# A helical minibinder against a SpoIIAA-like protein

The starting design was a 94-residue minibinder that laid its helices 3 and 5 against a short helix and nearby loops of the target, a SpoIIAA-like protein from Bacillota.

Target sequence: MLISNPKGLYTINYDPVKKLVKEAPVGLWTKEDYAEYHSQFENKIGPALGNQPWAICSDLRKYKVSDLGEIMAKHTDWLANNNLKYGAVIVDSAIVKMQINRAISSKFEQQAFLTEEEADVWLKSKGF

Starting binder sequence: SKWLEKQVKKAEKFYKKLDRLVKKNGDEVLEVVSLDELDSALVAIYQILTSEEGNSEKLKKYKKFAFKVLDKLEKQFGKFEDVREVVEELRKYQ

Modelled complex:
Amino acid sequence: MLISNPKGLYTINYDPVKKLVKEAPVGLWTKEDYAEYHSQFENKIGPALGNQPWAICSDLRKYKVSDLGEIMAKHTDWLANNNLKYGAVIVDSAIVKMQINRAISSKFEQQAFLTEEEADVWLKSKGF
Amino acid sequence: SKWLEKQVKKAEKFYKKLDRLVKKNGDEVLEVVSLDELDSALVAIYQILTSEEGNSEKLKKYKKFAFKVLDKLEKQFGKFEDVREVVEELRKYQ
């Protein structure tokens, strides 16, 4: 299942065999952009997953992070409440990698990588 | 700017702390420096080195000092892979 945004702000690809979502957000988002992105999880990804455990790989190398407040918290809560087990994050900065890897997630295991290949290896080692 | 001077002060405080701890503990400062302090120092160095103020003499002195702090930090913590990766990234701003 491939989901794309008309504005070119992201791609989301769900592999139903692996139970793996690969996403690539791009650019700087408004709150409205993030809400539309989140709706794809509630309306399409969630129903396709059912109650099965799954993993996500987020390629953030072209994404510009900003604090979008409650909609970001809503998305994080949704992931935690919908059986996400592992989150791999691809970044292009060793500082950002270090910051992510030192943060503790109580709801699912998360790890940052500088390359997609490293993220793929890690996810495969976890059964995804 | 005030922001840049704040980052320089953070890097300077960390550098002075490392000097004292090395004198007291030798090369075993890893047990007495928190990861939070280490991370904050690396971020401060990053902010100095990526400053958009151009090539003023003051900015050049701040960047030279930031590399001095980076050298000491690499000496004490360069055994950790994540620190080496950050150091390699920061040296590209020379």

From binder helix 3, Leu42 and Tyr46 rested on the target's Met98 and Ile95 respectively, while Asp39 lay against Met98 and formed a salt bridge with Arg102. From helix 5, Val86 covered the target's Ala94 and Ile95, Asp82 paired with Arg102, and Glu85 paired with Lys97. Binder Glu89 hydrogen-bonded to the target's Ser93 and to the backbone of Ala94.

All structures and outcomes here were computed predictions, and none was measured in a laboratory. Each design was made by substituting binder residues in the running best and was then compared with it.

## The two contact helices

The first design combined Val43 to Met with Glu89 to Phe, and the modelled interface deteriorated sharply. Val43 had only grazed the target's Ile95 and Gln99, whereas Glu89 had hydrogen-bonded at the start of the target helix. Phenylalanine cannot make those bonds, which may have mattered, but the variant could not be placed reliably enough to tell.

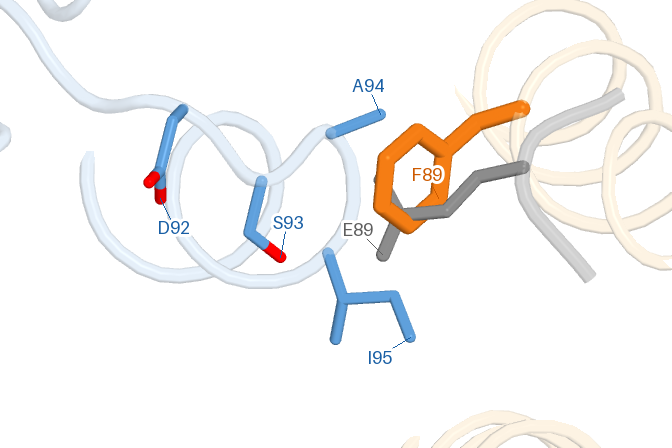
Glu89 to Phe beside the target's Ser93, Ala94 and Ile95, with the old side chain in gray, the new one in orange and target residues in blue. Each close-up shows one of several predicted models, with close polar atoms joined by dashes; some don't hold up in repeat predictions, and the text doesn't count them.

Next came Gln7 to Asn, Asp39 to Thr and Val83 to Leu, whose predicted effect was positive. Position 7 had no lasting target contact in either form. Thr39 gave up the aspartate's contacts with the target's Met98 and Arg102 and settled against Gln99, while the longer Leu83 reached Met98, which valine had not.

Elsewhere, binder Leu35 gained contact with Ala103, Leu38 with Met98 and Leu42 with Ile95. Tyr46 drew back from Ile95, and Glu89 lost its hydrogen bond to Ser93. Better nonpolar enclosure of the target's Met98 plausibly outweighed the lost polar contacts, although no single substitution can take the credit. This design became the running best, with all three carried forward.

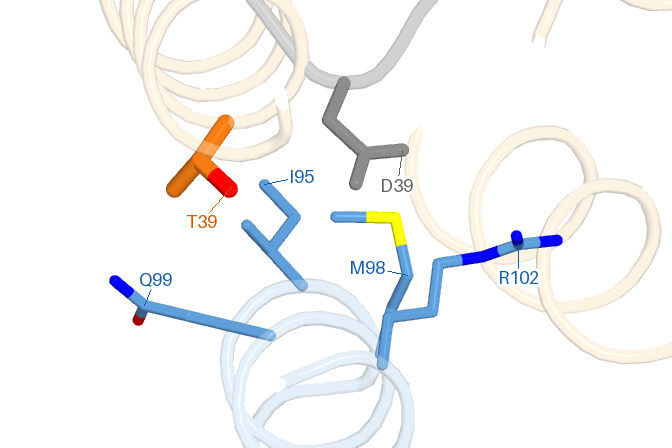
Asp39 to Thr, shown with the target's Ile95, Met98, Gln99 and Arg102.

## Around the target's Arg102 and Met98

With Phe80 to Tyr and Asp82 to Asn, computed binding fell steeply. Phe80, in a binder loop, had just brushed the target's Arg102, and Asp82 had formed a salt bridge with it. Asparagine keeps roughly the same shape without the charge, so losing that ion pair was a likely cost, though no dependable complex emerged to confirm it.

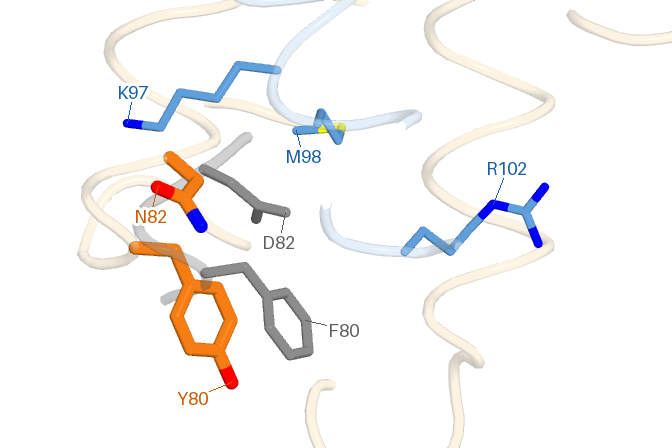
Asp82 to Asn and Phe80 to Tyr near the target's Lys97, Met98 and Arg102.

Leu35 to Ile together with Leu42 to Met was predicted to be strongly deleterious. Leu35 had spanned the target's Gln99, Arg102 and Ala103, but isoleucine, which branches closer to the backbone, kept only Arg102. Met42 touched Ile95 and Met98 just as leucine had. These modest contact changes did not explain so large a drop.

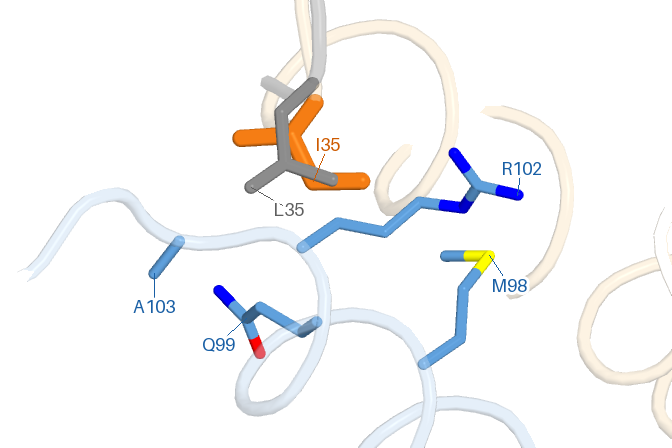
Leu35 to Ile alongside the target's Gln99, Arg102 and Ala103.

## Helix 5 and the start of the target helix

A design carrying Tyr46 to Phe, Glu85 to His and Val86 to Gln made the modelled interface much worse. Tyr46 had been marginal to the target's Ile95. Glu85, however, had lain against Lys97 and Leu114 and paired with the lysine's charge, and Val86 had sat among Ala94, Ile95 and Met98. The binder's position became uncertain, perhaps because a salt bridge was removed just as a polar amide entered a nonpolar patch.

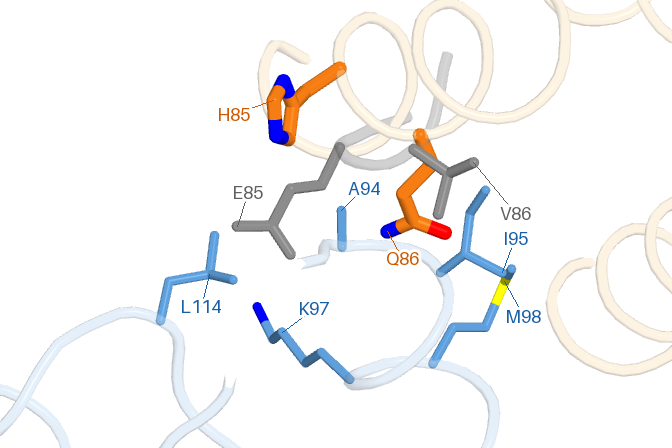
Val86 to Gln and Glu85 to His with the target's Ala94, Ile95, Lys97, Met98 and Leu114.

Reverting Leu83 to Val while shortening Glu89 to Asp had a large negative predicted effect. Leu83 had touched the target's Met98, and Glu89 had rested on Ser93 and Ala94, bonding to the latter's backbone. Both replacements are a carbon shorter and may have fallen short of those partners, but there was no trustworthy arrangement to inspect.

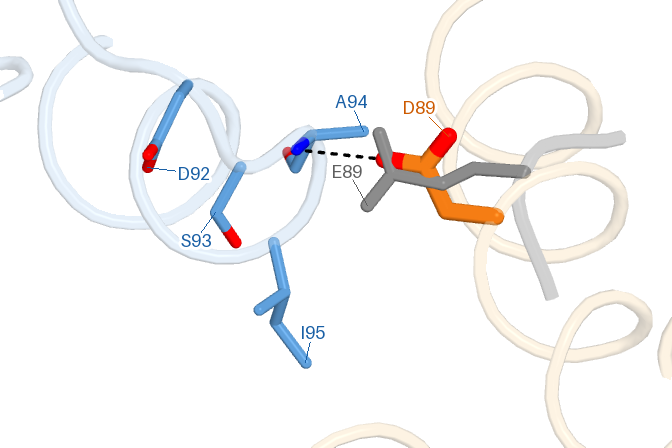
Glu89 to Asp next to the target's Asp92, Ser93, Ala94 and Ile95.

## The leucines of helix 3 and their neighbours

Leu35 to Lys with Leu42 to Tyr was predicted to be about neutral. Lys35 kept none of the leucine's contacts with the target's Gln99, Arg102 and Ala103, and Tyr42 held Met98 but not Ile95. Binder Leu38 also left Met98. In apparent compensation, Val43 met Gln99, Tyr46 returned to Ile95 and Leu83 reached Arg102. Leu35 thus seemed dispensable if the packing could rearrange, but the running best stayed as it was.

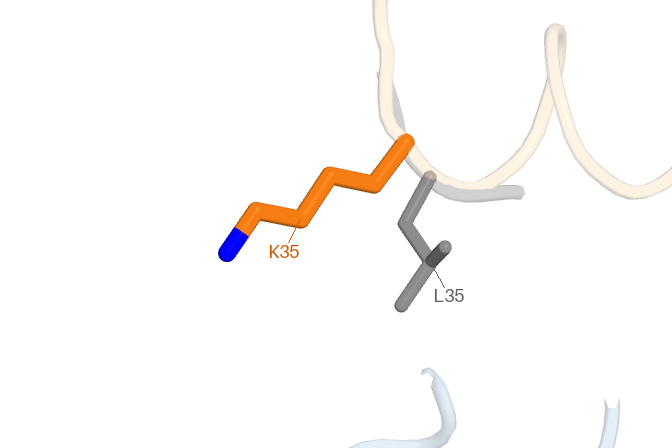
Leu35 to Lys, with the old binder laid onto the new pose and no target residue close enough to be drawn.

When Leu42 to Phe, Tyr46 to Phe and Asp82 to Tyr were made together, computed binding dropped a long way. No convincing complex was found. Leu42 had bridged the target's Ile95 and Met98, while Tyr46 had hardly reached Ile95. Since a ring had just been tolerated at position 42, bulk there was a poor explanation by itself, and losing Asp82's salt bridge to the target's Arg102 was the more natural suspect.

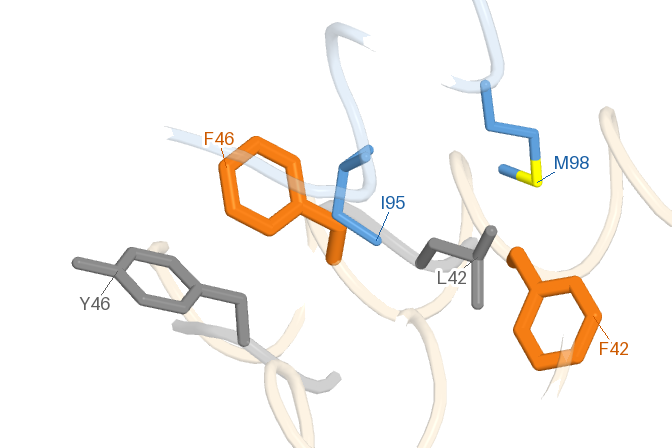
Leu42 to Phe and Tyr46 to Phe facing the target's Ile95 and Met98.

## Positions facing the target's Met98 and Ser93

The modelled interface deteriorated badly with Phe80 to Trp and Leu83 to Gln. Phe80 had made only glancing contact with the target's Arg102, and Leu83 had helped cover Met98. Glutamine is a poor partner for a methionine, and tryptophan might have crowded the loop, but the placement was too doubtful to distinguish these ideas.

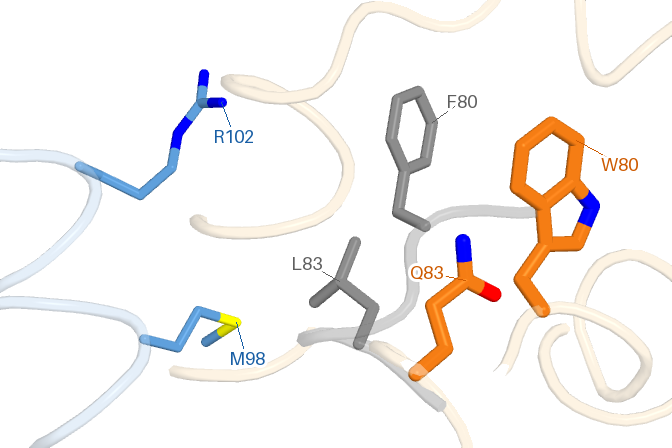
Leu83 to Gln and Phe80 to Trp near the target's Met98 and Arg102.

Phe80 to Leu and Glu89 to Lys were likewise predicted to be highly deleterious, and left the binding mode unresolved. The first changed a residue on the fringe of the target's Arg102. The second reversed the charge beside Ser93 and Ala94. The start of a helix exposes backbone NH groups, which suit a carboxylate and would be expected to disfavor lysine.

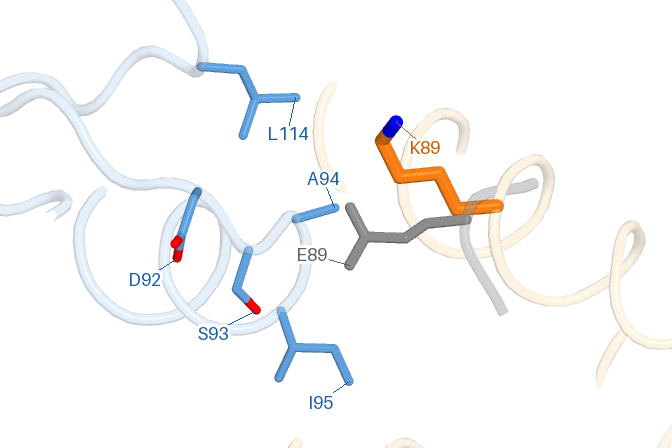
Glu89 to Lys, shown with the target's Asp92, Ser93, Ala94, Ile95 and Leu114.

For Leu42 to Phe with Leu83 to Phe, the predicted effect was negative. Phe42 retained the target's Met98 but lost Ile95, and Phe83 no longer held Met98 or any other partner. Binder Leu35 came away from Arg102 and Ala103, and Leu38 from Met98. A new salt bridge from binder Asp36 to Arg102, and Thr39 contacts with Met98 and Arg102, evidently did not compensate. The two rings together seemed to fit around the methionine less well than the leucines.

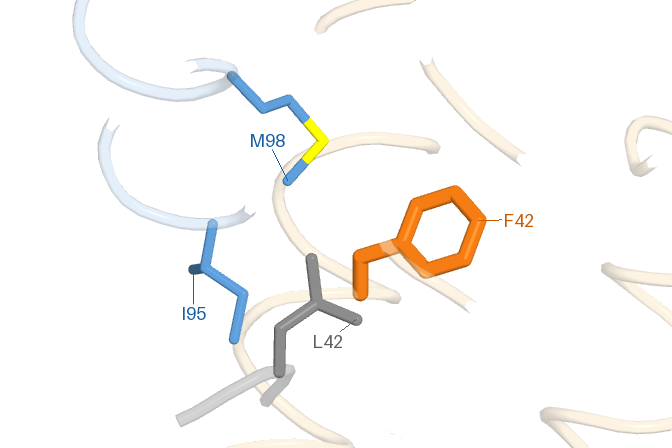
Leu42 to Phe beside the target's Ile95 and Met98.

## Position 39 and the target's Gln99

Leu30 to Ala, Leu38 to Phe and Thr39 to Asp sent computed binding far down. Leu30, in binder helix 2, had scarcely met the target's Arg102, while Leu38 had leaned on Met98 and Thr39 on Gln99. With no reliable model of the complex, crowding at Met98, the restored charge and looser packing within the binder all remained possible causes.

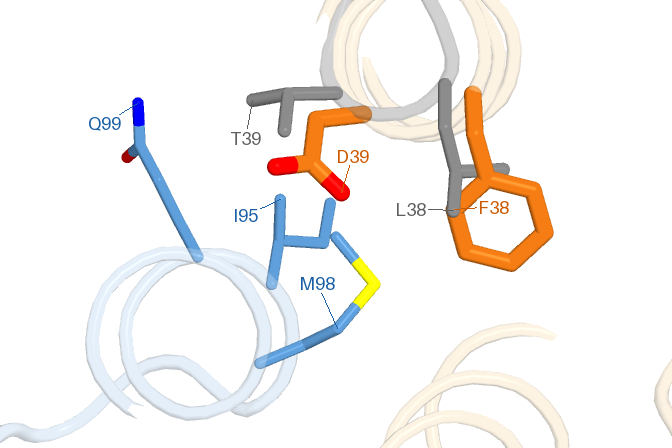
Thr39 to Asp and Leu38 to Phe near the target's Ile95, Met98 and Gln99, with the variant laid onto the earlier design's pose.

Another design joined Thr39 to Asp with Glu31 to Lys and Arg91 to Leu, and the modelled interface worsened. Binder positions 31 and 91 had no consistent target contact before or after. Asp39 hydrogen-bonded to the target's Gln99, where threonine had simply rested, but its original salt bridge to Arg102 did not return. The binder also sat differently, so the loss could not be assigned to one contact.

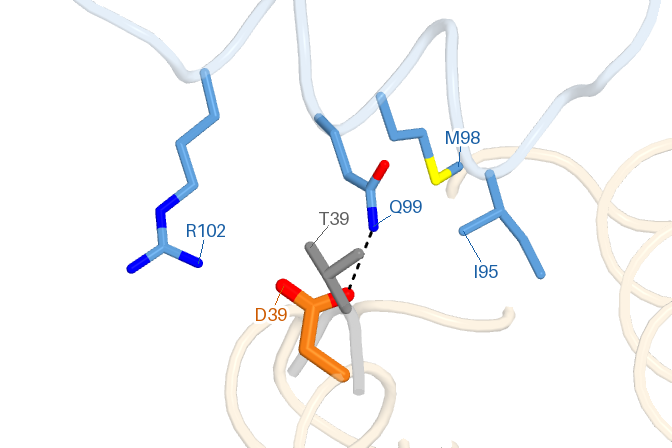
Thr39 to Asp with the target's Ile95, Met98, Gln99 and Arg102.

## Around the target's Ile95

Val43 to Met and Glu89 to Phe were then tried again, now on the running best, and computed binding went up. Met43 made full contact with the target's Ile95, which valine had only skimmed. Phe89 gave up the backbone hydrogen bond to Ala94 but lay across Ser93, Ala94 and Ile95, so the isoleucine gained nonpolar cover from both binder helices.

This same pair had been strongly unfavorable in the starting design. The backgrounds differed only by Asn7, Thr39 and Leu83, and with those in place Glu89 had already lost its bond to Ser93, perhaps making it cheaper to replace. Met43 and Phe89 were carried forward in the new running best.

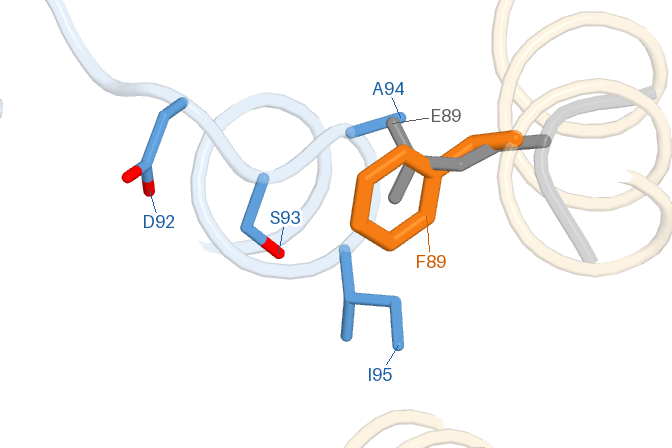
Glu89 to Phe against the target's Ser93, Ala94 and Ile95.

Restoring two starting residues, through Thr39 to Asp and Phe89 to Glu, had a strongly negative predicted effect. Carboxylates replaced both the threonine against the target's Gln99 and the ring over Ser93, Ala94 and Ile95, and the binder no longer found a well-defined seat. The starting design had accommodated both acids, so their effect again appeared to depend on context.

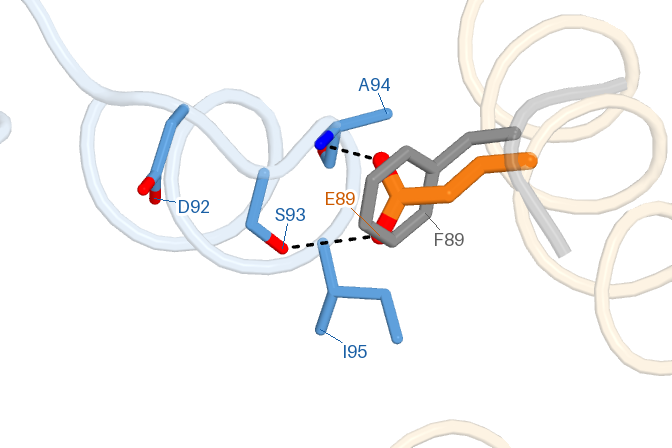
Phe89 to Glu beside the target's Asp92, Ser93, Ala94 and Ile95.

Leu38 to Ile with Met43 to Phe caused a large deterioration of the modelled interface. Ile38 lost the leucine's contact with the target's Met98, and binder Leu35 slipped off Ala103. Yet Phe43 touched Val96 as well as Ile95, binder Tyr46 regained Ile95, and Asp82 met Met98. The added contacts brought no net benefit, possibly because the rigid ring or the isoleucine's branching shifted helix 3.

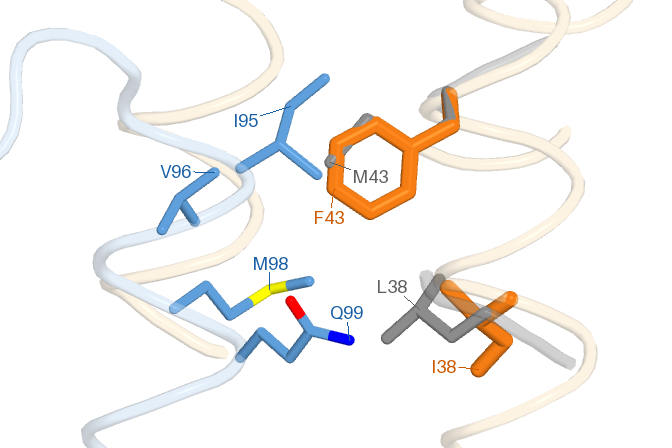
Met43 to Phe and Leu38 to Ile with the target's Ile95, Val96, Met98 and Gln99.

Computed binding plunged with Leu42 to Ile and Phe89 to Leu, and the complex became uncertain. Leu42 had contacted the target's Ile95 and Met98, and Phe89 had covered Ser93 through Ile95. Both replacements were still hydrophobic, which suggested that shape and reach mattered at one or both positions.

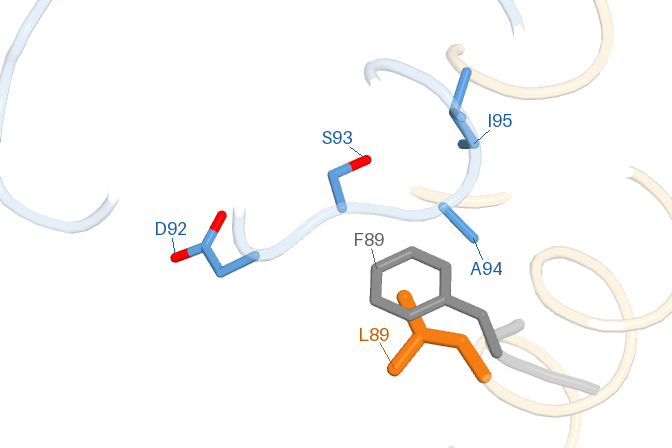
Phe89 to Leu near the target's Ser93, Ala94 and Ile95, with the variant laid onto the earlier design's pose.

Met43 to Val, Glu85 to Leu and Phe89 to Ile were predicted to be severely deleterious. They shrank two side chains covering the target's Ile95 and removed the acid that had paired with Lys97 beside Leu114. Either loss could have contributed, but no credible binding geometry was available to separate them.

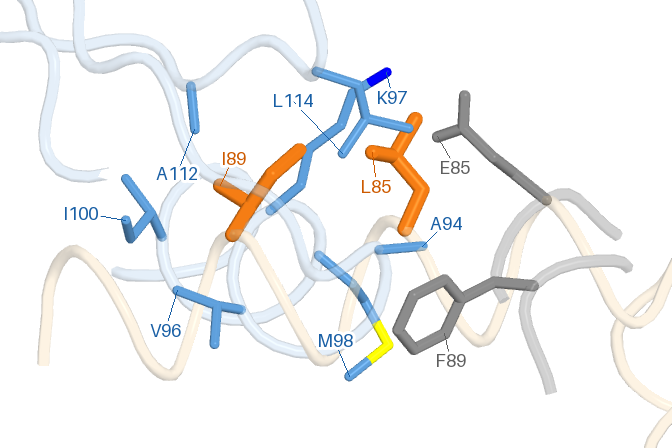
Phe89 to Ile and Glu85 to Leu near the target's Ala94, Lys97, Met98 and Leu114, with the variant laid onto the earlier design's pose.

With Tyr15 to Phe and Tyr46 to Phe, the modelled interface improved. Position 15, in binder helix 1, made no sustained target contact either way, and position 46 stayed at the margin of the target's Ile95. The only new contact was between binder Asp82 and the target's Met98, so the contacts said little about why removing two hydroxyls helped. Phe46 had appeared in two much poorer designs, whose other substitutions now looked the likelier causes. Both phenylalanines were kept in the running best.

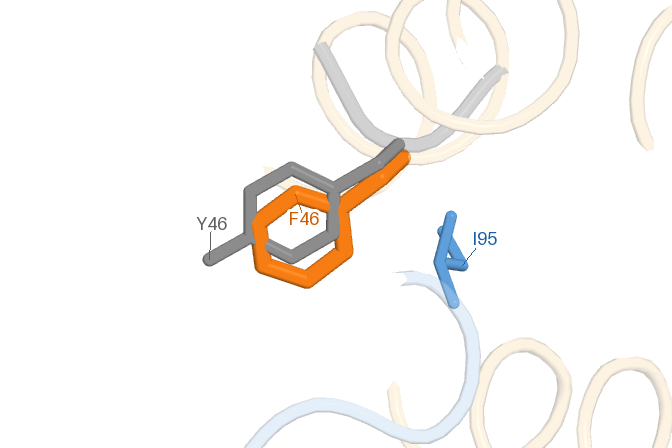
Tyr46 to Phe beside the target's Ile95.

## What the target asks of a binder

That last design was the overall best, with a confidently modelled interface and computed binding far above that of the start. It carried Gln7 to Asn, Tyr15 to Phe, Asp39 to Thr, Val43 to Met, Tyr46 to Phe, Val83 to Leu and Glu89 to Phe.

Final binder sequence: SKWLEKNVKKAEKFFKKLDRLVKKNGDEVLEVVSLDELTSALMAIFQILTSEEGNSEKLKKYKKFAFKVLDKLEKQFGKFEDLREVVEFLRKYQ

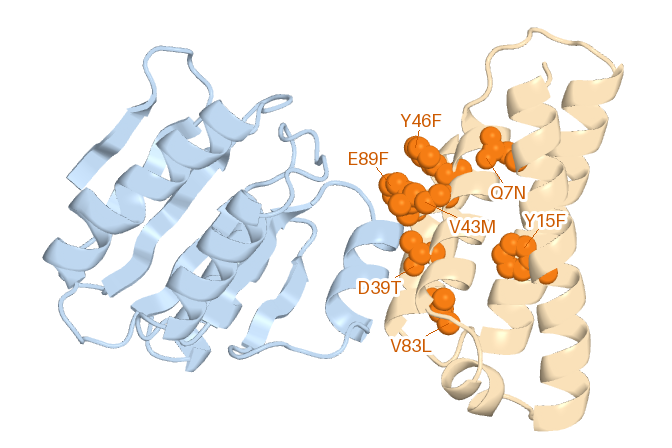
The whole final complex, with the target in pale blue, the binder in pale orange and side chains that differ from the start as orange spheres.

The predictions favored a close nonpolar fit around the target's Ile95 and Met98. Binder Leu42 and Val86 touched both. Met43, Phe89 and Leu90 completed the cover of Ile95, with the Phe89 ring extending over Ser93 and Ala94, while Leu38 and Leu83 closed around Met98. At the edges, the favored designs kept acids opposite the target's basic residues, Asp82 for Arg102 and Glu85 for Lys97. They also had a small, uncharged Thr39 against Gln99 and a seemingly less essential Leu35 by Arg102 and Ala103.

The predictions disfavored designs that removed either acid, put glutamine at binder position 83 or 86, returned aspartate to position 39 or replaced Phe80. They also disfavored designs that swapped interface leucines for isoleucine, placed phenylalanine at 38, 42, 43 or 83, or traded Phe89 for a smaller aliphatic residue. Because substitutions always came in groups, these preferences applied to combinations, and Met43 with Phe89 showed that the same pair could be predicted to harm one background and help another.